# Reshaping a Nanobody Interface on a Bacteroides DUF3244 Protein

The target is a DUF3244 domain-containing protein from Bacteroides.

Target sequence: MKKSLFIAMCCSLFFVSSLYAETYDSNLINLQAGRDKSFRPTSVVETAIPITATIDVDLVTLSFTSNLGNATVTIENSLGEVVYENTLNAQAGTILPISLAGSESDTYYIEINSGSKKWFGEFDL

Starting nanobody, with residues counted sequentially along the chain: QVQLQESGGGLVQAGGSLRLSCAAAGRTDGILFMGWFRQAPGKEREFVGIMEWSSGTPRYADSVKGRFIISRDNAKNTVYLQMNSLKPEDTAVYYCAAFYYDSDTNIIYTYWGQGTQVTVSS

Structure prediction before any mutation:
Amino acid sequence: MKKSLFIAMCCSLFFVSSLYAETYDSNLINLQAGRDKSFRPTSVVETAIPITATIDVDLVTLSFTSNLGNATVTIENSLGEVVYENTLNAQAGTILPISLAGSESDTYYIEINSGSKKWFGEFDL
Amino acid sequence: QVQLQESGGGLVQAGGSLRLSCAAAGRTDGILFMGWFRQAPGKEREFVGIMEWSSGTPRYADSVKGRFIISRDNAKNTVYLQMNSLKPEDTAVYYCAAFYYDSDTNIIYTYWGQGTQVTVSS
Repeated sequence: MKKSLFIAMCCSLFFVSSLYAETYDSNLINLQAGRDKSFRPTSVVETAIPITATIDVDLVTLSFTSNLGNATVTIENSLGEVVYENTLNAQAGTILPISLAGSESDTYYIEINSGSKKWFGEFDL
Repeated sequence: QVQLQESGGGLVQAGGSLRLSCAAAGRTDGILFMGWFRQAPGKEREFVGIMEWSSGTPRYADSVKGRFIISRDNAKNTVYLQMNSLKPEDTAVYYCAAFYYDSDTNIIYTYWGQGTQVTVSS
């Protein structure tokens, strides 16, 4: 249910002629607001998440729909090892590609931290 | 700090080909990726393809895989988009993007070109 609302609110960033299927497919990384990567807020408090994240083979792409200022993106593997960490100037319309080429197959966890808010997701590589 | 100049757009019949070029000037020593995005009227800007600058590895959106080829001239800081088997759905303004790491601030910045129109008639 929340995915459908989120997809509708963010479809402007991912909408293509192949339609809604691309916003749903296995490439979407589901982000949730929270305090840390293990915490998941209840569905009642969820507002529009200002970031859409996808994974295609070994390329993670973040698309920002709000001005977040300087945001730090961290990706860890299942052992908690940091495999990516950078800060970007995130404005509405900003896109960040992240290459995980050469990384092992594993479950990965992503955090985007704008200072005042954090978002978390997980994806398989 | 990085200026991008696209060229090569135009009008072409369905099934035809075009080649786009994008040259980066200014501070180019921190380029991480260069690539292509497009925006059709009334739609949001969408990913087309990107080249990782250190490795030369290209990656493509599913909608263009097998039809579009990204290449580069590393010495000229130029990325190309060869567009084959064009369809009316490929009609859009095509934007070059560069993703740049600024070692003075440790922040990644995105730079955009002004865009070049590609129109595919049926």

Every structure and every outcome described here is computed, the effects being judged from modelled interfaces rather than measured in a laboratory.

## Trial 1: Y101T

The mutation Y101T, in CDR3 of the starting nanobody, is predicted to destabilize the complex strongly, so Y101 stays. In the starting design, Y101 makes only light contact with the target's N86. T101 has no lasting contact with the target at all. Threonine is much smaller than tyrosine, and it probably reaches too little of the surface to replace even that modest touch.

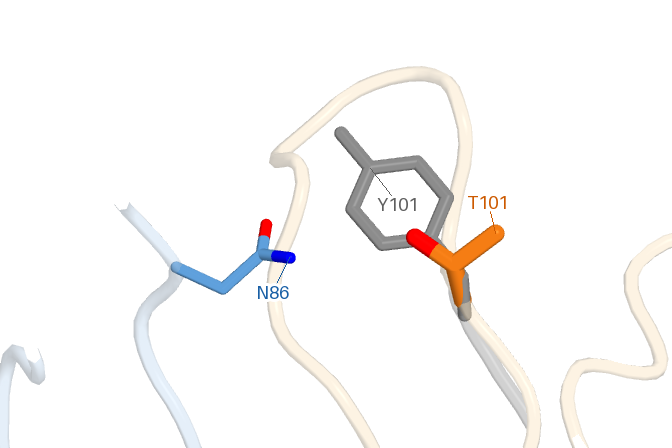
Y101T beside the target's N86, with the old side chain in gray, the new one in orange and the target's residues in blue. Dashes in these pictures mark polar contacts in a single prediction; the text follows the consensus of the predictions, so the two can differ.

## Trial 2: Y101R and Y109F

Two CDR3 mutations, Y101R and Y109F, are made together, and predicted binding is improved. The pair is carried forward into the working design. R101 forms an H-bond to the target's N86, where Y101 only grazed it. F109 still lies against the target's N89, as Y109 did, and the binder's F99 gains a contact with the target's I95. Arginine's long, polar side chain suits a polar partner such as asparagine, which may account for part of the gain. The trial cannot divide the benefit between the two mutations.

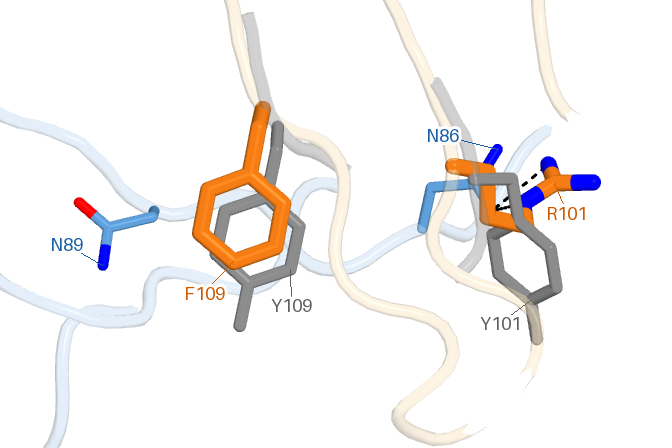
Y101R and Y109F, shown with the target's N86 and N89.

## Trial 3: T110M

T110M, near the end of CDR3, is expected to reduce affinity, and the working design keeps T110. The threonine side chain H-bonds to the backbone of the target's I95. M110 rests on the target's T94 instead and the H-bond is gone, as expected of a side chain with no hydroxyl. The surroundings shift too. F99 gains a contact with the target's L96, but F33 loses its contact with S99, E52 loses its H-bond to S99, and I108 loses its contact with L96. The lost polar link is a likely cause, though these wider changes may contribute.

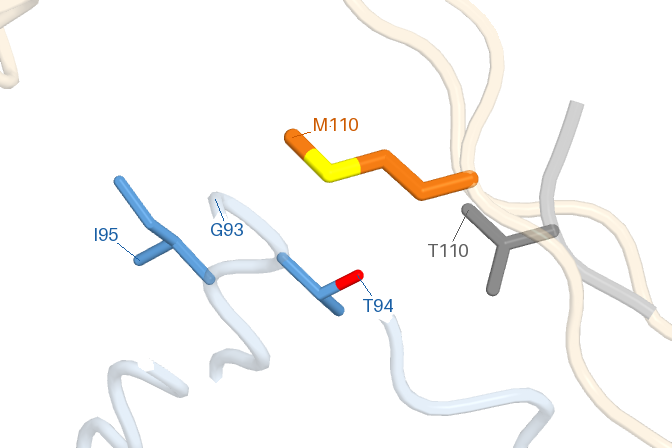
T110M near the target's G93, T94 and I95.

## Trial 4: I107Y

I107Y scores far below the working design, which therefore retains I107. This CDR3 isoleucine sits against the target's L88 and N89, two neighbors on a strand. Y107 is not placed with any confidence, so its new contacts cannot be read. Tyrosine is larger than isoleucine and carries a polar hydroxyl, and the likeliest inference is that this spot does not readily accommodate it.

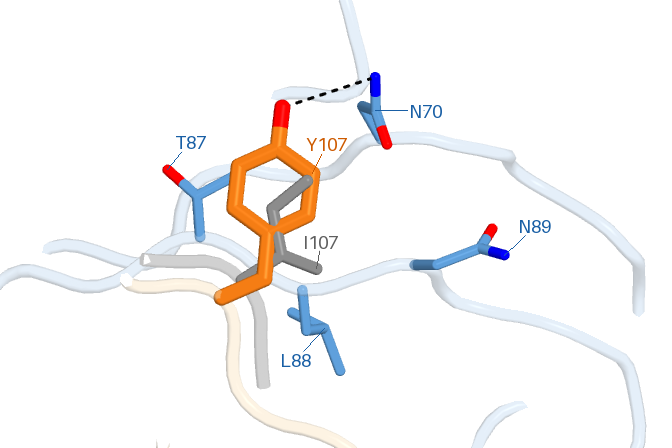
I107Y in the area of the target's N70, T87, L88 and N89.

## Trial 5: R101L

R101L is expected to hurt binding badly, and R101 remains. The mutation removes the H-bond to the target's N86, leaving L101 with no more than a glancing contact there. Leucine has no polar group to offer an asparagine, which probably explains much of the loss. The result also suggests that R101 matters to the working design, although it does not measure what Y101R contributed when it arrived alongside Y109F.

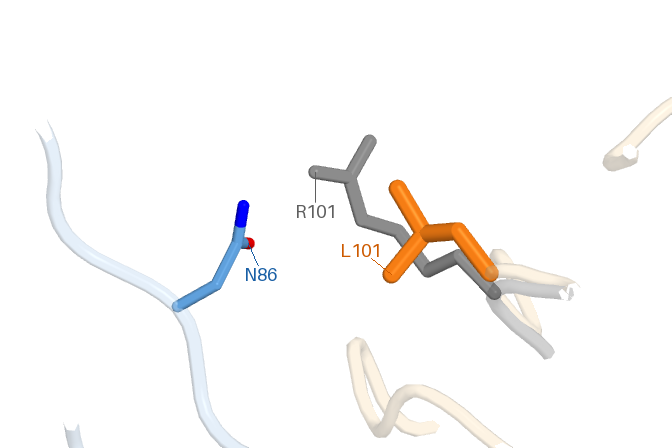
R101L facing the target's N86.

## Trial 6: F109S

With F109S, predicted binding is reduced, and the mutation is not kept. F109, in CDR3, covers the target's N89, while S109 finds no stable partner on the target. Elsewhere, the binder's F33 gains a contact with the target's L59, which evidently does not make up the difference. Serine is small and lacks an aromatic ring, so it probably leaves N89 uncovered.

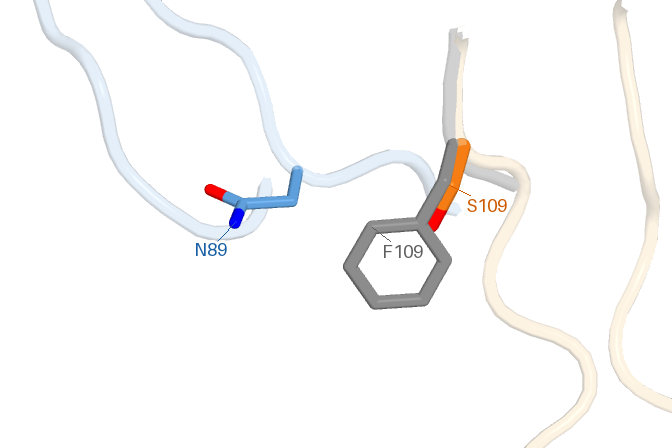
F109S and the target's N89.

## Trial 7: R59F

R59F, in CDR2, is predicted to destabilize the complex, and the working design holds on to R59. The arginine does three things: it forms a salt bridge with the target's D58, lies against L59 and H-bonds to S99. F59 still touches all three residues, and the binder's I50 gains a contact with L59. What disappears is the charge pairing and the H-bond. Phenylalanine is uncharged, so it can cover D58 without balancing its negative charge, a plausible reason for the decline.

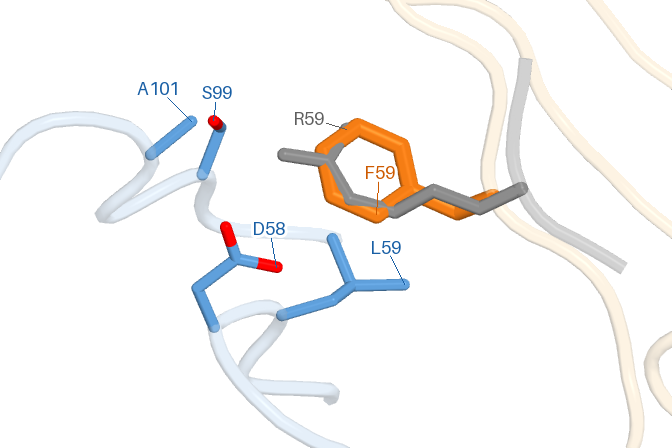
R59F among the target's D58, L59, S99 and A101.

## Trial 8: R101K and I108N

The paired CDR3 mutations R101K and I108N score far below the working design, and neither is adopted. K101 keeps an H-bond to the target's N86. I108 touches the target's N86, L88 and L96, while its backbone H-bonds with the backbones of T87 and N89. N108 preserves that backbone pairing and adds a side-chain H-bond to the backbone of T87, but it loses contact with N86. Setting a polar side chain against L88 and L96 may be costly, yet the trial cannot say which mutation does the harm.

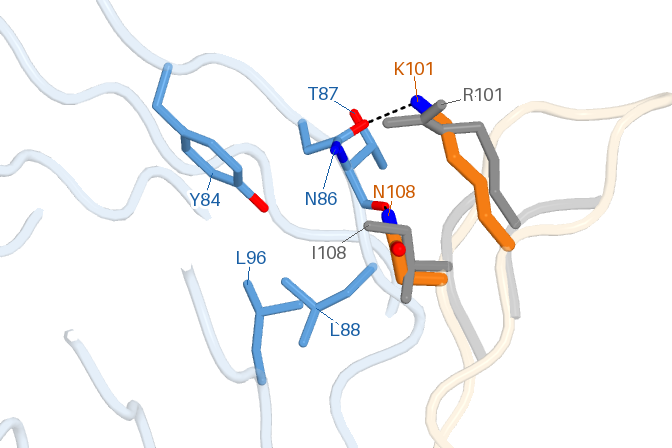
R101K and I108N, with the target's Y84, N86, T87, L88 and L96.

## Trial 9: I108G

I108G is expected to reduce affinity severely, so I108 stays in place. Glycine has no side chain to set against the target's N86, L88 and L96. Its position is also modelled without confidence, so the backbone H-bonds with T87 and N89 can no longer be relied on. The loss of hydrophobic bulk is the simplest explanation, perhaps compounded by glycine's flexibility.

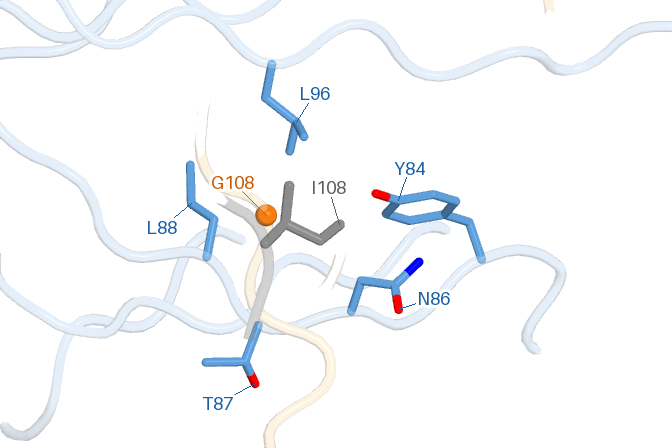
I108G laid onto the earlier design's pose, near the target's Y84, N86, T87, L88 and L96.

## Trial 10: R59N and R101N

Replacing two arginines at once, R59N in CDR2 and R101N in CDR3, is predicted to destabilize the complex strongly. Both arginines are retained. In the working design, R59 engages the target's D58, L59 and S99, and R101 H-bonds to N86. Neither asparagine is confidently positioned. Asparagine is shorter than arginine and carries no charge, so it cannot form a salt bridge with D58. How the loss divides between the two sites remains unknown.

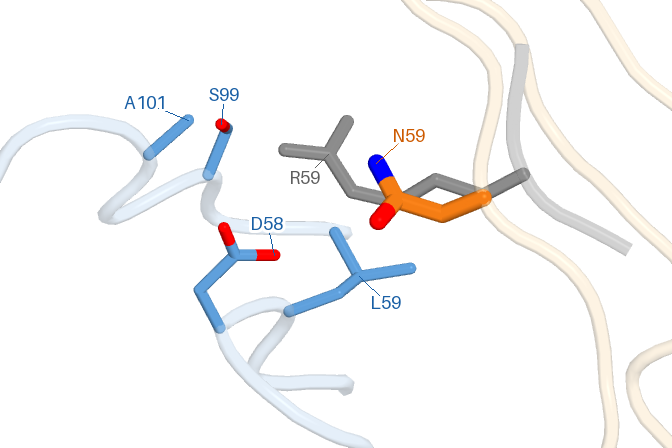
R59N, one of the two mutations, near the target's D58, L59, S99 and A101.

## Trial 11: I108V

I108V is a modest change in size, but it is expected to hurt binding greatly, and I108 is kept. V108 still touches the target's N86 and L88, and its backbone H-bonds with T87 and N89 remain. Only the contact with L96 is lost. Valine is slightly smaller than isoleucine and may fill the site less well, but the contacts alone do not explain so large a drop.

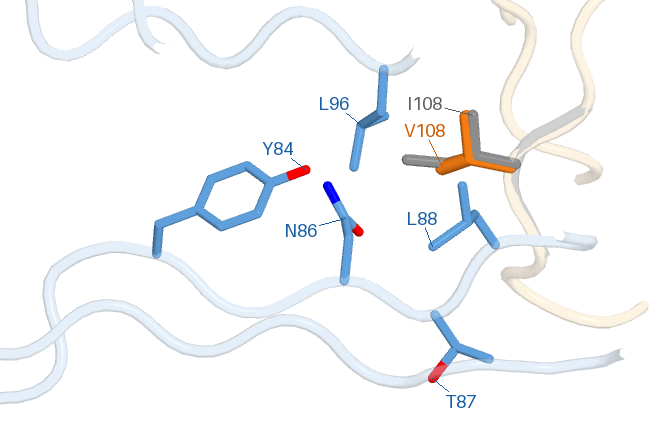
I108V with the target's Y84, N86, T87, L88 and L96.

## Trial 12: F33L and F109H

F33L, in CDR1, and F109H, in CDR3, together score far below the working design, and both are set aside. F33 rests on the target's P97 and S99, and F109 on N89. Neither replacement has a dependable position in the model. Both mutations remove a phenylalanine, so weaker coverage of the target is a reasonable suspicion, but the separate effects cannot be told apart.

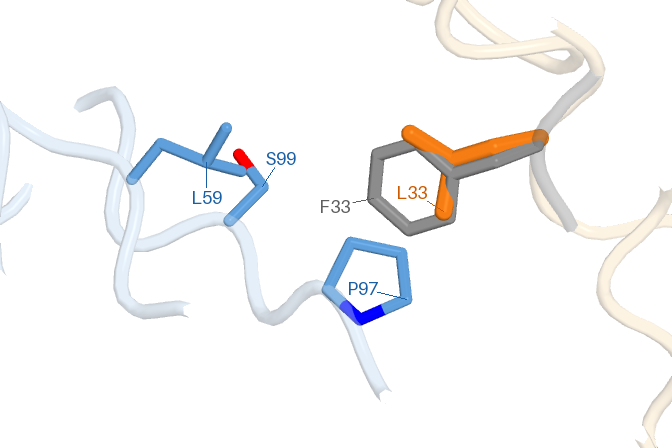
F33L, one of the two mutations, laid onto the earlier design's pose near the target's L59, P97 and S99.

## Trial 13: R59K and N106E

With R59K in CDR2 and N106E in CDR3, predicted binding is greatly reduced, and the working design is unchanged. K59 keeps the salt bridge with the target's D58 and the contact with L59, but not the H-bond to S99. E106, like N106 before it, only skims the target's T87, while the binder's I107 gains a contact with T87. The missing H-bond may matter, but the contacts do not settle which mutation is responsible or why the drop is so large.

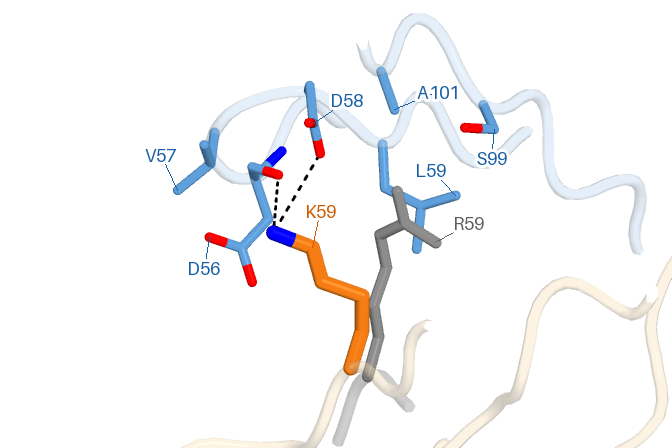
R59K, one of the two mutations, around the target's D56, V57, D58, L59, S99 and A101.

## Trial 14: I107L

I107L is predicted to destabilize the complex, and I107 is retained. The side chain moves its contacts from the target's L88 and N89 to N70 and T87. Leucine and isoleucine are equally hydrophobic in broad terms and have the same number of atoms, but they branch at different points. That difference in shape probably underlies the shift.

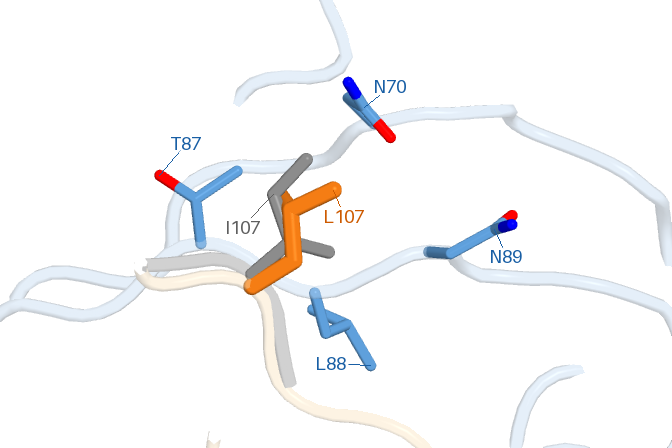
I107L among the target's N70, T87, L88 and N89.

## Trial 15: I108L

I108L is expected to enhance affinity, and L108 enters the working design. It maintains contact with the target's N86 and L88 and the backbone H-bonds with T87 and N89, while giving up the contact with L96. V108 lost that same contact, so its absence cannot by itself explain valine's poor result. Leucine keeps isoleucine's bulk in a different shape, which may suit the site better, though the listed contacts show no clear source for the gain.

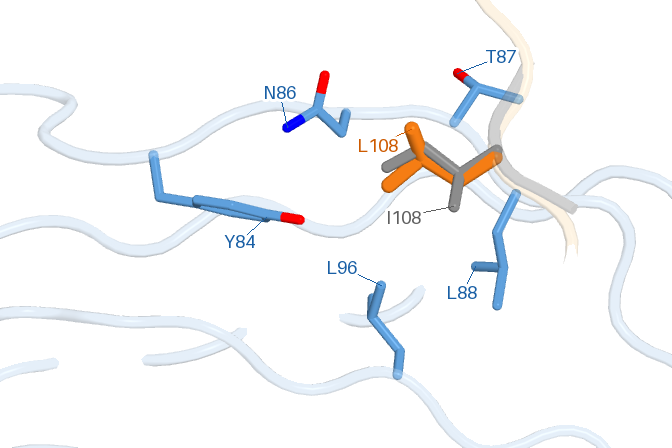
I108L with the target's Y84, N86, T87, L88 and L96.

## Trial 16: R101Y and N106T

The CDR3 mutations R101Y and N106T, made together, are expected to reduce affinity sharply, and neither is carried forward. Y101 gives up arginine's H-bond and meets the target's N86 only lightly. T106 has the same slight contact with T87 that N106 had. L108 gains a contact with L96, but E52 loses its H-bond to S99. The lost polar link at N86 is a plausible contributor, without being proven the sole cause.

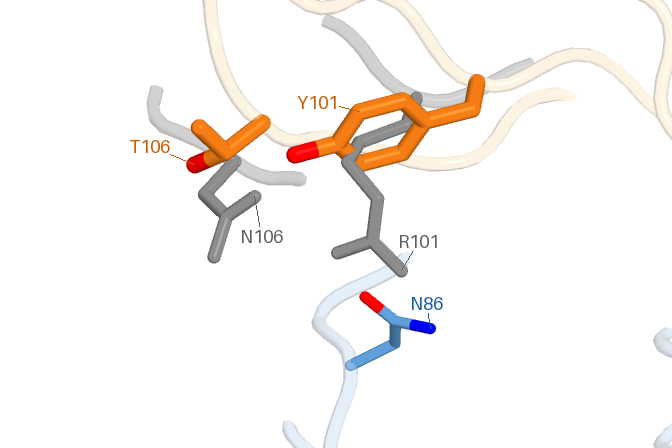
R101Y and N106T, with the target's N86.

## Trial 17: L108A

L108A scores far below the working design, which keeps L108. A108 retains the backbone H-bonds with the target's T87 and N89 and still touches L88, but no longer reaches N86. The binder's E52 also loses its H-bond to S99. Alanine is much smaller than leucine, so the likely problem is lost hydrophobic coverage, which the surviving backbone pairing does not offset.

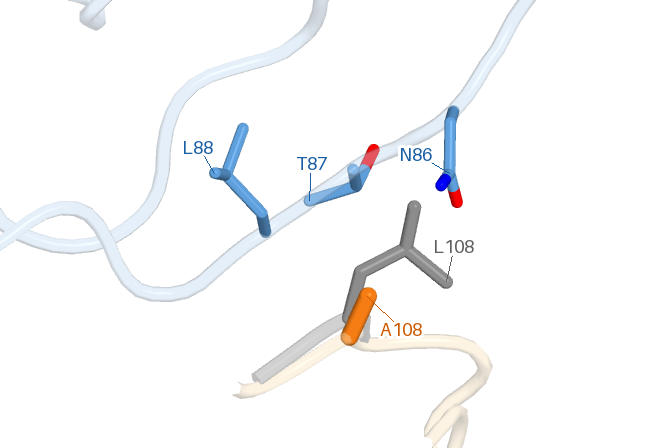
L108A, with the old binder laid onto the new pose, near the target's N86, T87 and L88.

## The resulting design

The best design carries Y101R, I108L and Y109F, and it is predicted to bind far better than the starting nanobody.

Final nanobody sequence: QVQLQESGGGLVQAGGSLRLSCAAAGRTDGILFMGWFRQAPGKEREFVGIMEWSSGTPRYADSVKGRFIISRDNAKNTVYLQMNSLKPEDTAVYYCAAFYRDSDTNILFTYWGQGTQVTVSS

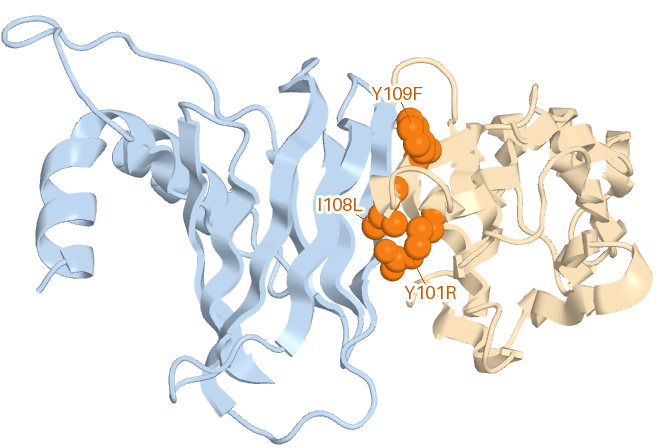
The whole final complex, with the target in pale blue, the binder in pale orange and the side chains that differ from the start as orange spheres.

## What this target wants from a binder

The predictions favor a CDR3 that lies along the target's N86 to N89 strand, supported by CDR1 and CDR2 contacts around D58, L59, P97 and S99.

Position 108 is the most thoroughly explored. It favors a bulky hydrophobic side chain, with leucine ahead of isoleucine. Valine, alanine and glycine all fare far worse, so backbone H-bonds with T87 and N89 do not appear to be enough on their own. Asparagine also appears in a much weaker design, but alongside another mutation. Next to it, position 107 favors isoleucine: leucine shifts to different contacts, and tyrosine is a poor substitute.

Position 101 favors arginine, which can H-bond to N86. Leucine is clearly unfavorable there. Lysine, asparagine and tyrosine appear only in weaker pairs, and lysine keeps the H-bond, so that bond may not be all that matters. At position 109, phenylalanine covers N89 and serine does not. Whether phenylalanine is better than the original tyrosine is not isolated.

Position 59 favors arginine, which combines a positive charge for D58 with an H-bond to S99. Phenylalanine supplies contact without charge and is predicted to be weaker, while lysine and asparagine are tested only in pairs. Threonine at position 110 is preferred to methionine, consistent with its H-bond to the backbone of I95. F33 rests on P97 and S99, but its importance is not tested separately, and the role of position 106 is also unresolved.

The choices to avoid are small side chains at 108, purely hydrophobic ones at 101 and the loss of positive charge at 59. Added negative charge near the target's D56 and D58 also looks unwise on general grounds: the binder's D62 already sits close to D56, a like-charge pairing that no trial addresses.